The site on archaeal elongation factor 1-beta posed a problem of mixed chemistry. Its strands and loops placed methionine, proline, leucine and phenylalanine beside glutamates and serines, so a binder had to cover greasy side chains while accommodating charge and exposed backbone nearby. All structures were modelled, and every change in binding was a prediction, never a measurement.

The target sequence was: MGTALLKIKVMPESPETNLEELQEKAKEILEKNSAKGIKFDIEPIAFGLKSLIIGFGVDESQELEPIENALKSMENISSSEVIDMRRAIE

The starting binder, a nanobody of 122 residues, was: QVQLVESGGGLVQAGGSLRLSCAASGSDVSSLDVGWYRQAPGKQRELVAVILTNGITIYADSVEGRSTISSDNAKNTVYLQLSSLKPEDTAVYYCNAARRNAKDPYDFDEYWGQGTQVTVSS

Here is the predicted structure of the unmutated complex.
Amino acid sequence: MGTALLKIKVMPESPETNLEELQEKAKEILEKNSAKGIKFDIEPIAFGLKSLIIGFGVDESQELEPIENALKSMENISSSEVIDMRRAIE
Amino acid sequence: QVQLVESGGGLVQAGGSLRLSCAASGSDVSSLDVGWYRQAPGKQRELVAVILTNGITIYADSVEGRSTISSDNAKNTVYLQLSSLKPEDTAVYYCNAARRNAKDPYDFDEYWGQGTQVTVSS
Repeated sequence: MGTALLKIKVMPESPETNLEELQEKAKEILEKNSAKGIKFDIEPIAFGLKSLIIGFGVDESQELEPIENALKSMENISSSEVIDMRRAIE
Repeated sequence: QVQLVESGGGLVQAGGSLRLSCAASGSDVSSLDVGWYRQAPGKQRELVAVILTNGITIYADSVEGRSTISSDNAKNTVYLQLSSLKPEDTAVYYCNAARRNAKDPYDFDEYWGQGTQVTVSS
């Protein structure tokens, strides 16, 4: 009935990692999983490095594990972690 | 007030290994993001490896598979282990530490060591 809102933080594998490519692949994964309201932000890390913050919503009845696993399996990342999860509607 | 002192550089044969140390004072190393840079003569300084406060490590492609960054919080020291050294690894290696500014999460306070020379002979 309601929507789950998630934020996932993705850390690059190296300083040479192309964040725009990661963003495009993450968007494809999320769209295939019926995610809505997909939003990307860049968060600075020290040393001129940056992380990718991925925000999106999915139906509460949908299992999240396949989405989380698909994002964790992206090439050229060192980590993917859910940093926020909330209910949008009640 | 954070001070960093590098050590462990020197002359080594190609194919050899070295462990560089970055000893911190004035703050716990566990509260700092720590990186190693290197600069060869006539070239721009480049990032080699980083260990973040949450334990995530990030390596430049040029040293991936040949380097390991780690911390020893009891000794307040970060190490860079270099192996399979090549003449092109010859450079001055600098330790750099950063802490996110408490008042602005997008700003960082940075601290630099003076550098340690690594020379790889063929």

Numbering ran sequentially along each chain, with no antibody scheme. In the starting model, the binder's framework and all three binding loops (CDRs) gathered around the target's Phe47. CDR2 also lay against the target's Met11, Ser14 and Leu49, and CDR3 covered its Pro44, Ile45 and Ala46. Every substitution was made in the binder, and each candidate was compared with the working design, the best found up to that point.

The first candidate combined Gly35Ala in CDR1 with Ile56Val in CDR2, and predicted affinity rose. Gly35 had only grazed the target's Phe47, whereas alanine packed against it, and the smaller Val56 kept the contact with the target's Met11. The binder's Tyr37 and Leu47 lost their contacts with Phe47. The new methyl group may have filled a gap beside the ring, though neither substitution was tested alone. Both entered the working design.

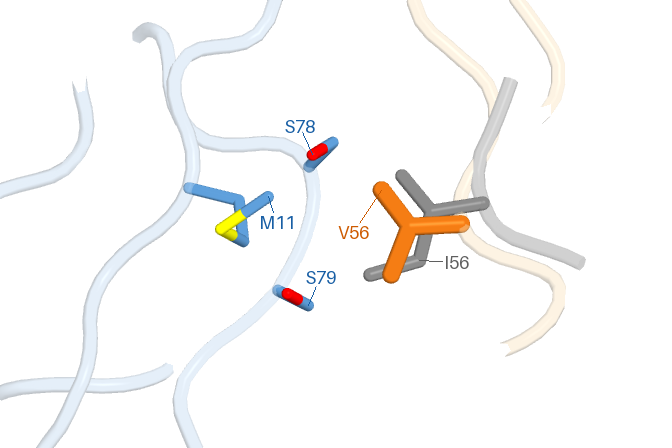
Ile56Val near the target's Met11, Ser78 and Ser79, with the old side chain gray, the new one orange and target residues blue. Throughout, dashed lines are the polar contacts of just the one model drawn; the discussion ignores those that don't recur across predictions.

Asn54Glu in CDR2 and Phe108Trp in CDR3 came next, and predicted affinity was higher. Asn54 had made no lasting contact, while glutamate brushed the target's Lys9 and Met11. Phe108 had rested on the target's Ile45 and Ala46, and tryptophan reached Pro44 as well. A broader ring plausibly suited this nonpolar stretch, and an acid near lysine may also have helped. Both were carried forward.

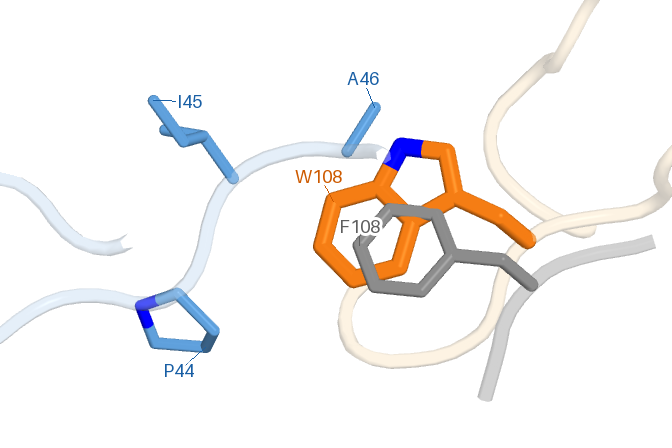
Phe108Trp beside the target's Pro44, Ile45 and Ala46.

With Val34Trp in CDR1 and Tyr59Val in CDR2, predicted affinity was essentially unchanged. Position 34 made only glancing contact with the target's Phe47 at either size. Position 59 kept its backbone-to-backbone hydrogen bond with the target's Glu13, a bond that needed no tyrosine ring. The working design stayed as it was.

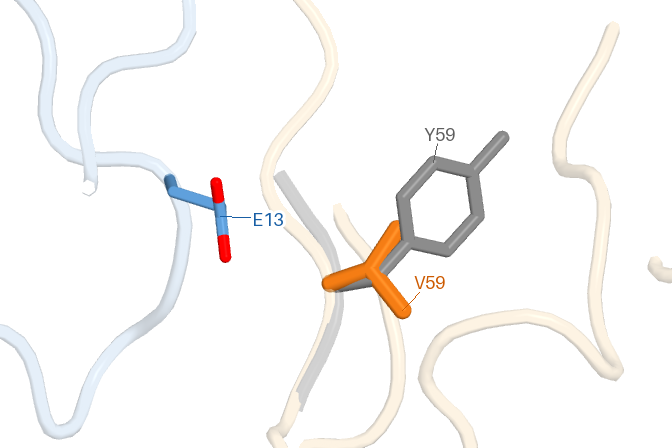
Tyr59Val beside the target's Glu13.

Predicted affinity fell sharply for Val50Asp with Ile58Lys, both in CDR2. Val50 had packed on the target's Phe47 and Leu49, and Ile58 on its Pro12, Ser14 and Leu49. The binder now adopted a different pose, with Asp50 near the like charge of the target's Asp84 and Lys58 just reaching its Met85. Burying two charges in the original nonpolar contact was probably too costly, and the candidate was dropped.

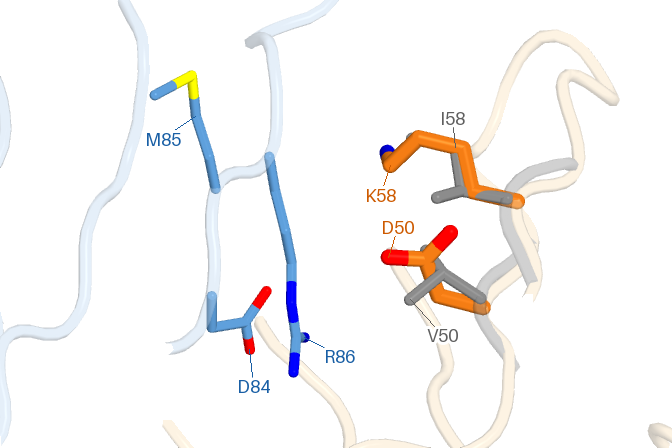
Ile58Lys and Val50Asp near the target's Asp84, Met85 and Arg86, with the old binder laid onto the new pose.

Val56Ile with Ile58Arg also gave much lower predicted affinity. No reliable pose emerged, so new contacts could not be assigned. Isoleucine at 56 had already packed on the target's Met11 in the starting design, which made the long, charged arginine the likelier cause.

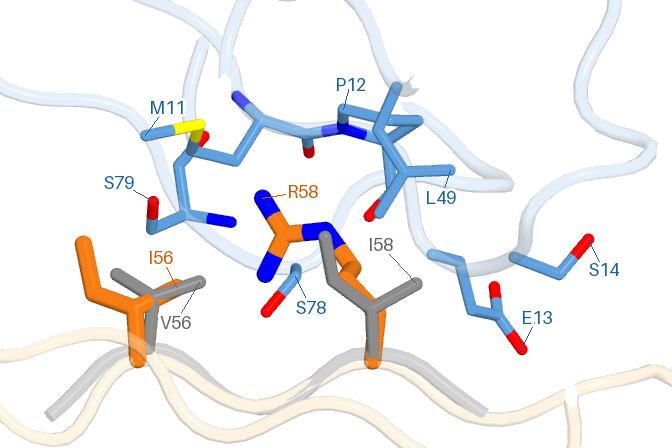
Ile58Arg and Val56Ile, laid onto the earlier pose, near the target's Met11, Pro12, Ser14 and Leu49.

The next candidate paired Leu52Tyr in CDR2 with Ile58Thr, and predicted affinity fell steeply. Again the model could not place the binder with confidence. Tyrosine may have crowded the target's Met11, where Leu52 had packed, while threonine offered less hydrocarbon than isoleucine for covering the target's Pro12 and Leu49.

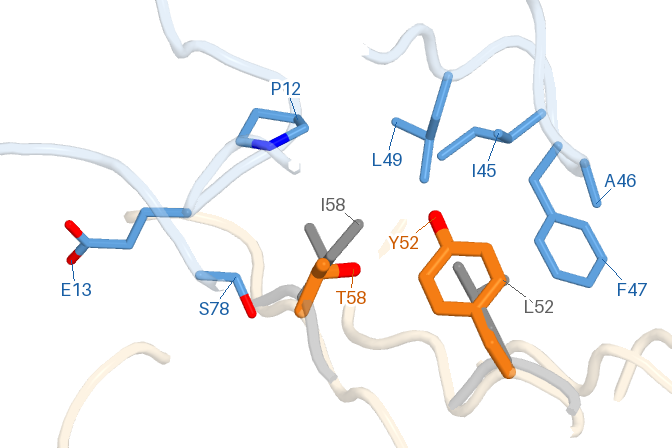
Ile58Thr and Leu52Tyr, laid onto the earlier pose, near the target's Pro12, Ile45, Phe47 and Leu49.

For Val34Ile with Ile58Gly, predicted affinity was far lower. The pose was too uncertain to interpret. Since the barely engaged position 34 had accepted tryptophan, the complete removal of the packing side chain at 58 seemed the more probable explanation.

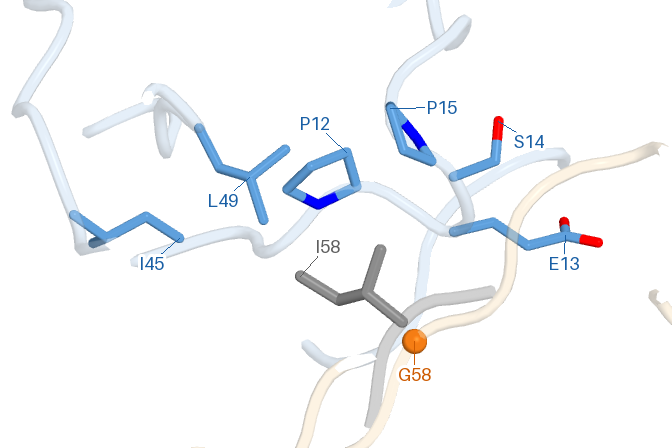
Ile58Gly, laid onto the earlier pose, near the target's Pro12, Ser14, Pro15 and Leu49.

Ala35Gly and Trp108Phe restored two starting residues, and predicted affinity fell. Position 35 again only skimmed the target's Phe47, and position 108 lost the target's Pro44. The binder's Tyr37 and Leu47 regained Phe47, while its Thr57 lost a backbone hydrogen bond to the target's Ser78. The result supported keeping alanine and tryptophan, without showing how much each contributed.

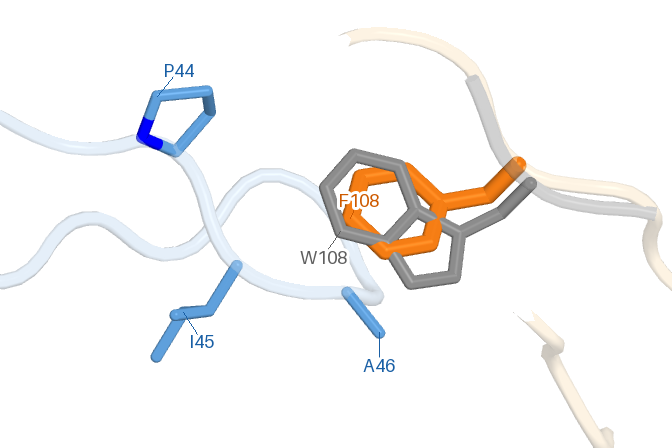
Trp108Phe beside the target's Pro44, Ile45 and Ala46.

Asp33Trp in CDR1 with Val56His brought a large fall in predicted affinity. Asp33 had lain against the target's Ala46 and Phe47, and Val56 against its Met11, but the candidate had no dependable pose. Tryptophan may have been too bulky, or histidine a poor partner for methionine.

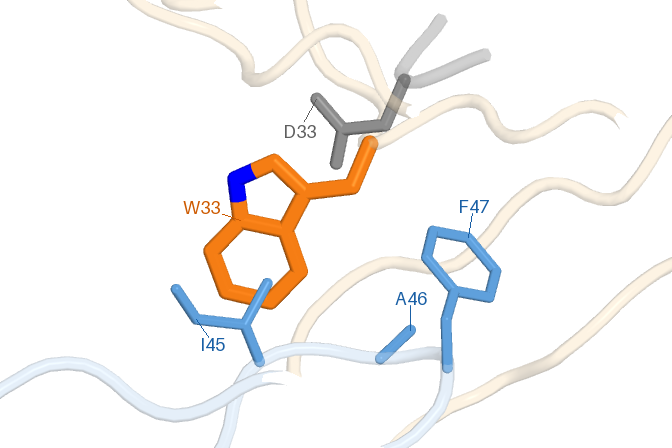
Asp33Trp near the target's Ile45, Ala46 and Phe47.

When Ile58Asn was combined with Asn96Val in CDR3, predicted affinity was much lower. Asn58 still packed on the target's Leu49, but traded its other packing for hydrogen bonds to the target's Ser78 and the backbone of Pro12 and Glu13. Meanwhile the binder's Tyr59 lost its bond to Glu13, and its Asp61 lost bonds to the target's Ser14 and Glu16 and came near the like charge of Glu13. Val96 packed on the target's Phe47, as asparagine had. The new hydrogen bonds apparently could not repay the disrupted ones and the lost nonpolar cover.

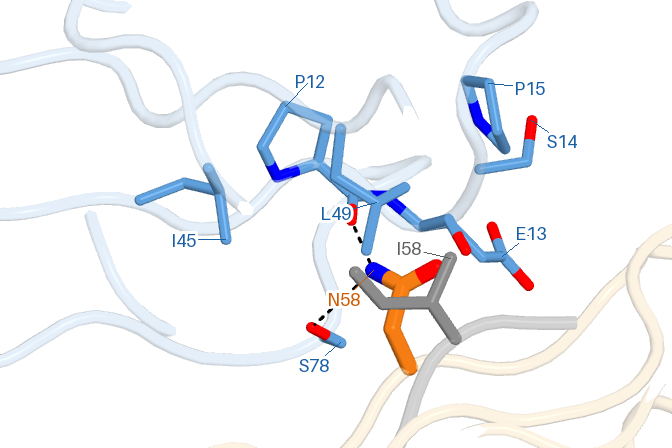
Ile58Asn near the target's Pro12, Glu13, Leu49 and Ser78.

Predicted affinity fell a long way with Tyr59Pro and Trp108Phe. No trustworthy pose was obtained. Proline lacks a backbone NH and restricts the chain, so it may have broken the pairing with the target's Glu13 that both tyrosine and valine supported. The smaller ring at 108 may have added to the loss.

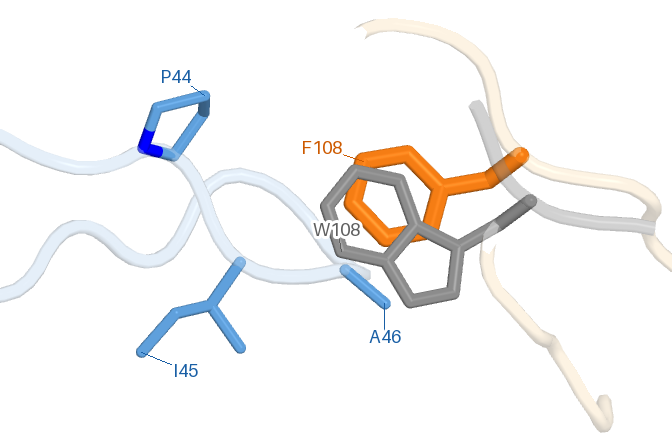
Trp108Phe near the target's Pro44, Ile45 and Ala46.

Tyr59Met with Asn96Val gave higher predicted affinity. Met59 preserved the backbone bond with the target's Glu13, and Val96 put hydrocarbon in place of an amide against the target's Phe47. The binder's Tyr37 regained that ring, while its Thr57 lost the bond to the target's Ser78. A more nonpolar surround for Phe47 was a plausible reason, although methionine's share was unknown. This became the working design, and valine's presence in it pointed to Ile58Asn as the main liability in the earlier pairing.

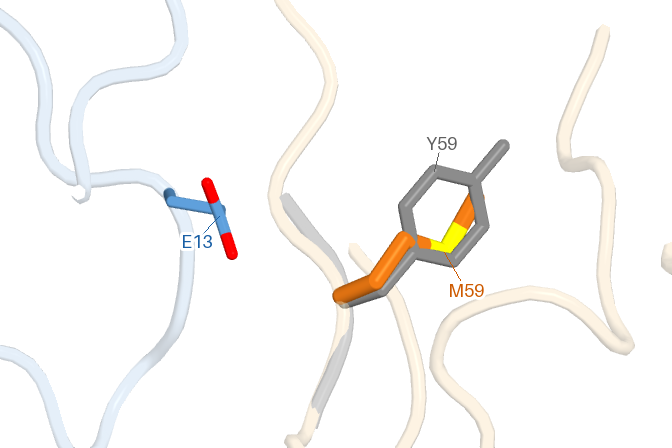
Tyr59Met beside the target's Glu13.

Val34Glu with Arg100Ile in CDR3 left predicted affinity lower. Glu34 grazed the target's Phe47 as valine had, and Ile100 lost arginine's faint contact with the target's Pro44. Such small contact changes did not explain the decline.

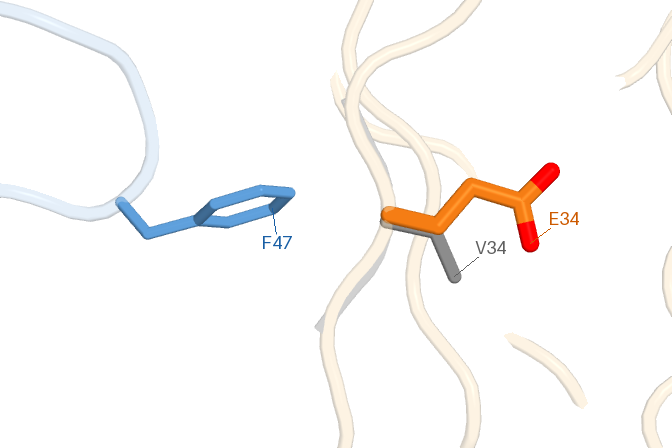
Val34Glu near the target's Phe47.

The following candidate carried Val50Leu and Val56Leu, and predicted affinity fell heavily. Leu56 still packed on the target's Met11, but Leu50 lost the target's Phe47 and scarcely reached its Leu49. The binder's Leu47 also lost Leu49, and its Ile58 lost the target's Ser14 and Pro15, although its Leu52 gained the target's Ile45. The longer side chains seemed to shift their neighbours out of place.

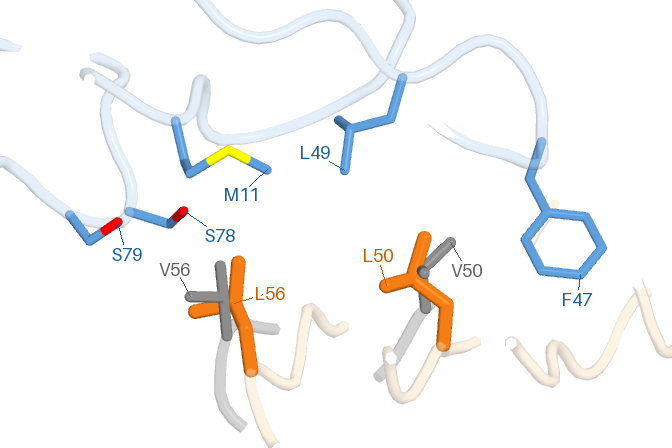
Val56Leu and Val50Leu near the target's Met11, Phe47 and Leu49.

Pairing Val50Leu with Trp108Phe likewise gave far lower predicted affinity. This time both positions kept their target partners, and the binder's Glu54 even gained a salt bridge to the target's Lys9. Yet the binder's Leu47 and Ile58 lost the same contacts as in the previous candidate. That recurrence suggested that leucine at 50 disturbed the surrounding packing, despite being as nonpolar as valine.

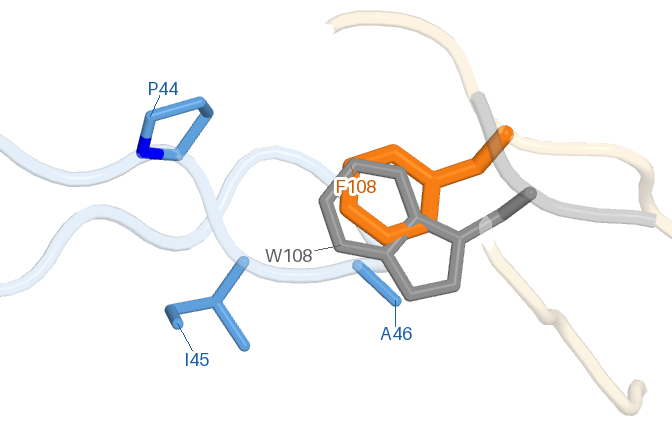
Trp108Phe alongside the target's Pro44, Ile45 and Ala46.

With Ile58Ala and Arg100Lys, predicted affinity fell. Ile58 had packed on the target's Pro12, Ser14, Pro15 and Leu49, which alanine only brushed, and Lys100 made no persistent contact. New backbone hydrogen bonds from the binder's Thr57 and Met59 to the target's Ser78 and Ser14, respectively, did not compensate. Alanine was probably too short to fill the space.

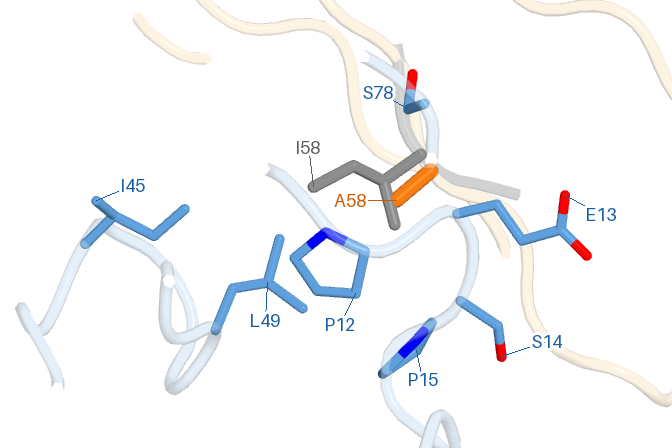
Ile58Ala near the target's Pro12, Ser14, Pro15 and Leu49.

Predicted affinity was lower for Asp33Ser with Glu54Arg. Ser33 kept the target's Phe47 but lost its Ala46, and the binder's Trp108 slipped off the target's Pro44. Arg54 exchanged light contact with the target's Lys9 and Met11 for a salt bridge to its Glu81. An exposed ion pair competes with water, and this one may have been worth less than the lost packing.

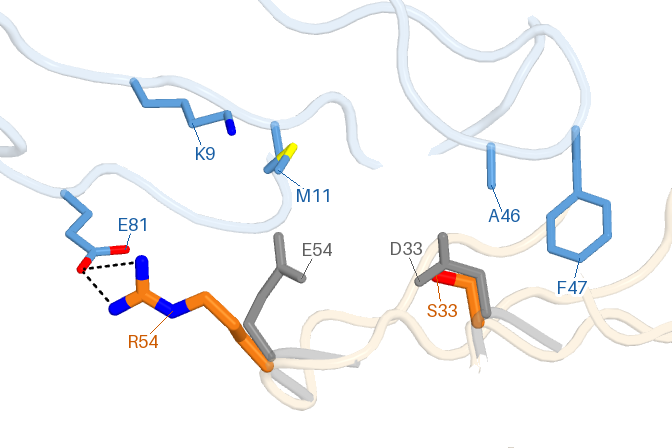
Asp33Ser and Glu54Arg near the target's Lys9, Met11, Ala46, Phe47 and Glu81.

The best design overall carried Gly35Ala, Asn54Glu, Ile56Val, Tyr59Met, Asn96Val and Phe108Trp. Its interface was modelled with confidence, and its predicted affinity was far higher than that of the starting binder.

Its sequence was: QVQLVESGGGLVQAGGSLRLSCAASGSDVSSLDVAWYRQAPGKQRELVAVILTEGVTIMADSVEGRSTISSDNAKNTVYLQLSSLKPEDTAVYYCVAARRNAKDPYDWDEYWGQGTQVTVSS

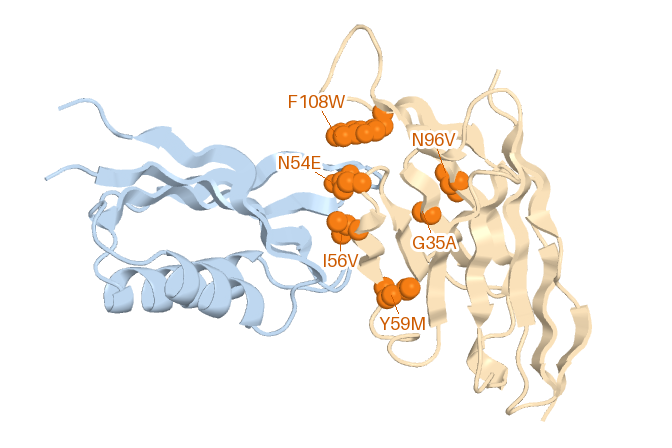
The final complex, with the target pale blue, the binder pale orange and side chains that differ from the start as orange spheres.

The predictions favored a close, mostly nonpolar fit around the target's Phe47 and Leu49. In the binder, that meant small residues at Ala35, Val50, Val96 and Ala98, with Tyr37 and Leu47 alongside. They also favored isoleucine at 58, against the target's Pro12, Ser14, Pro15 and Leu49: every candidate that replaced it had lower predicted affinity, though each carried a second substitution. The target's Met11 was covered by Leu52 and Val56, and its Pro44 to Ala46 stretch appeared to suit a broad aromatic such as Trp108. Position 59 accepted varied side chains that preserved the backbone bond to the target's Glu13.

The same predictions argued against charged, polar or undersized residues at binder position 58, aspartate or leucine at 50, and proline at 59, and gave no support for replacing Asp33. Added hydrogen bonds and salt bridges did not rescue any candidate that gave up nonpolar packing.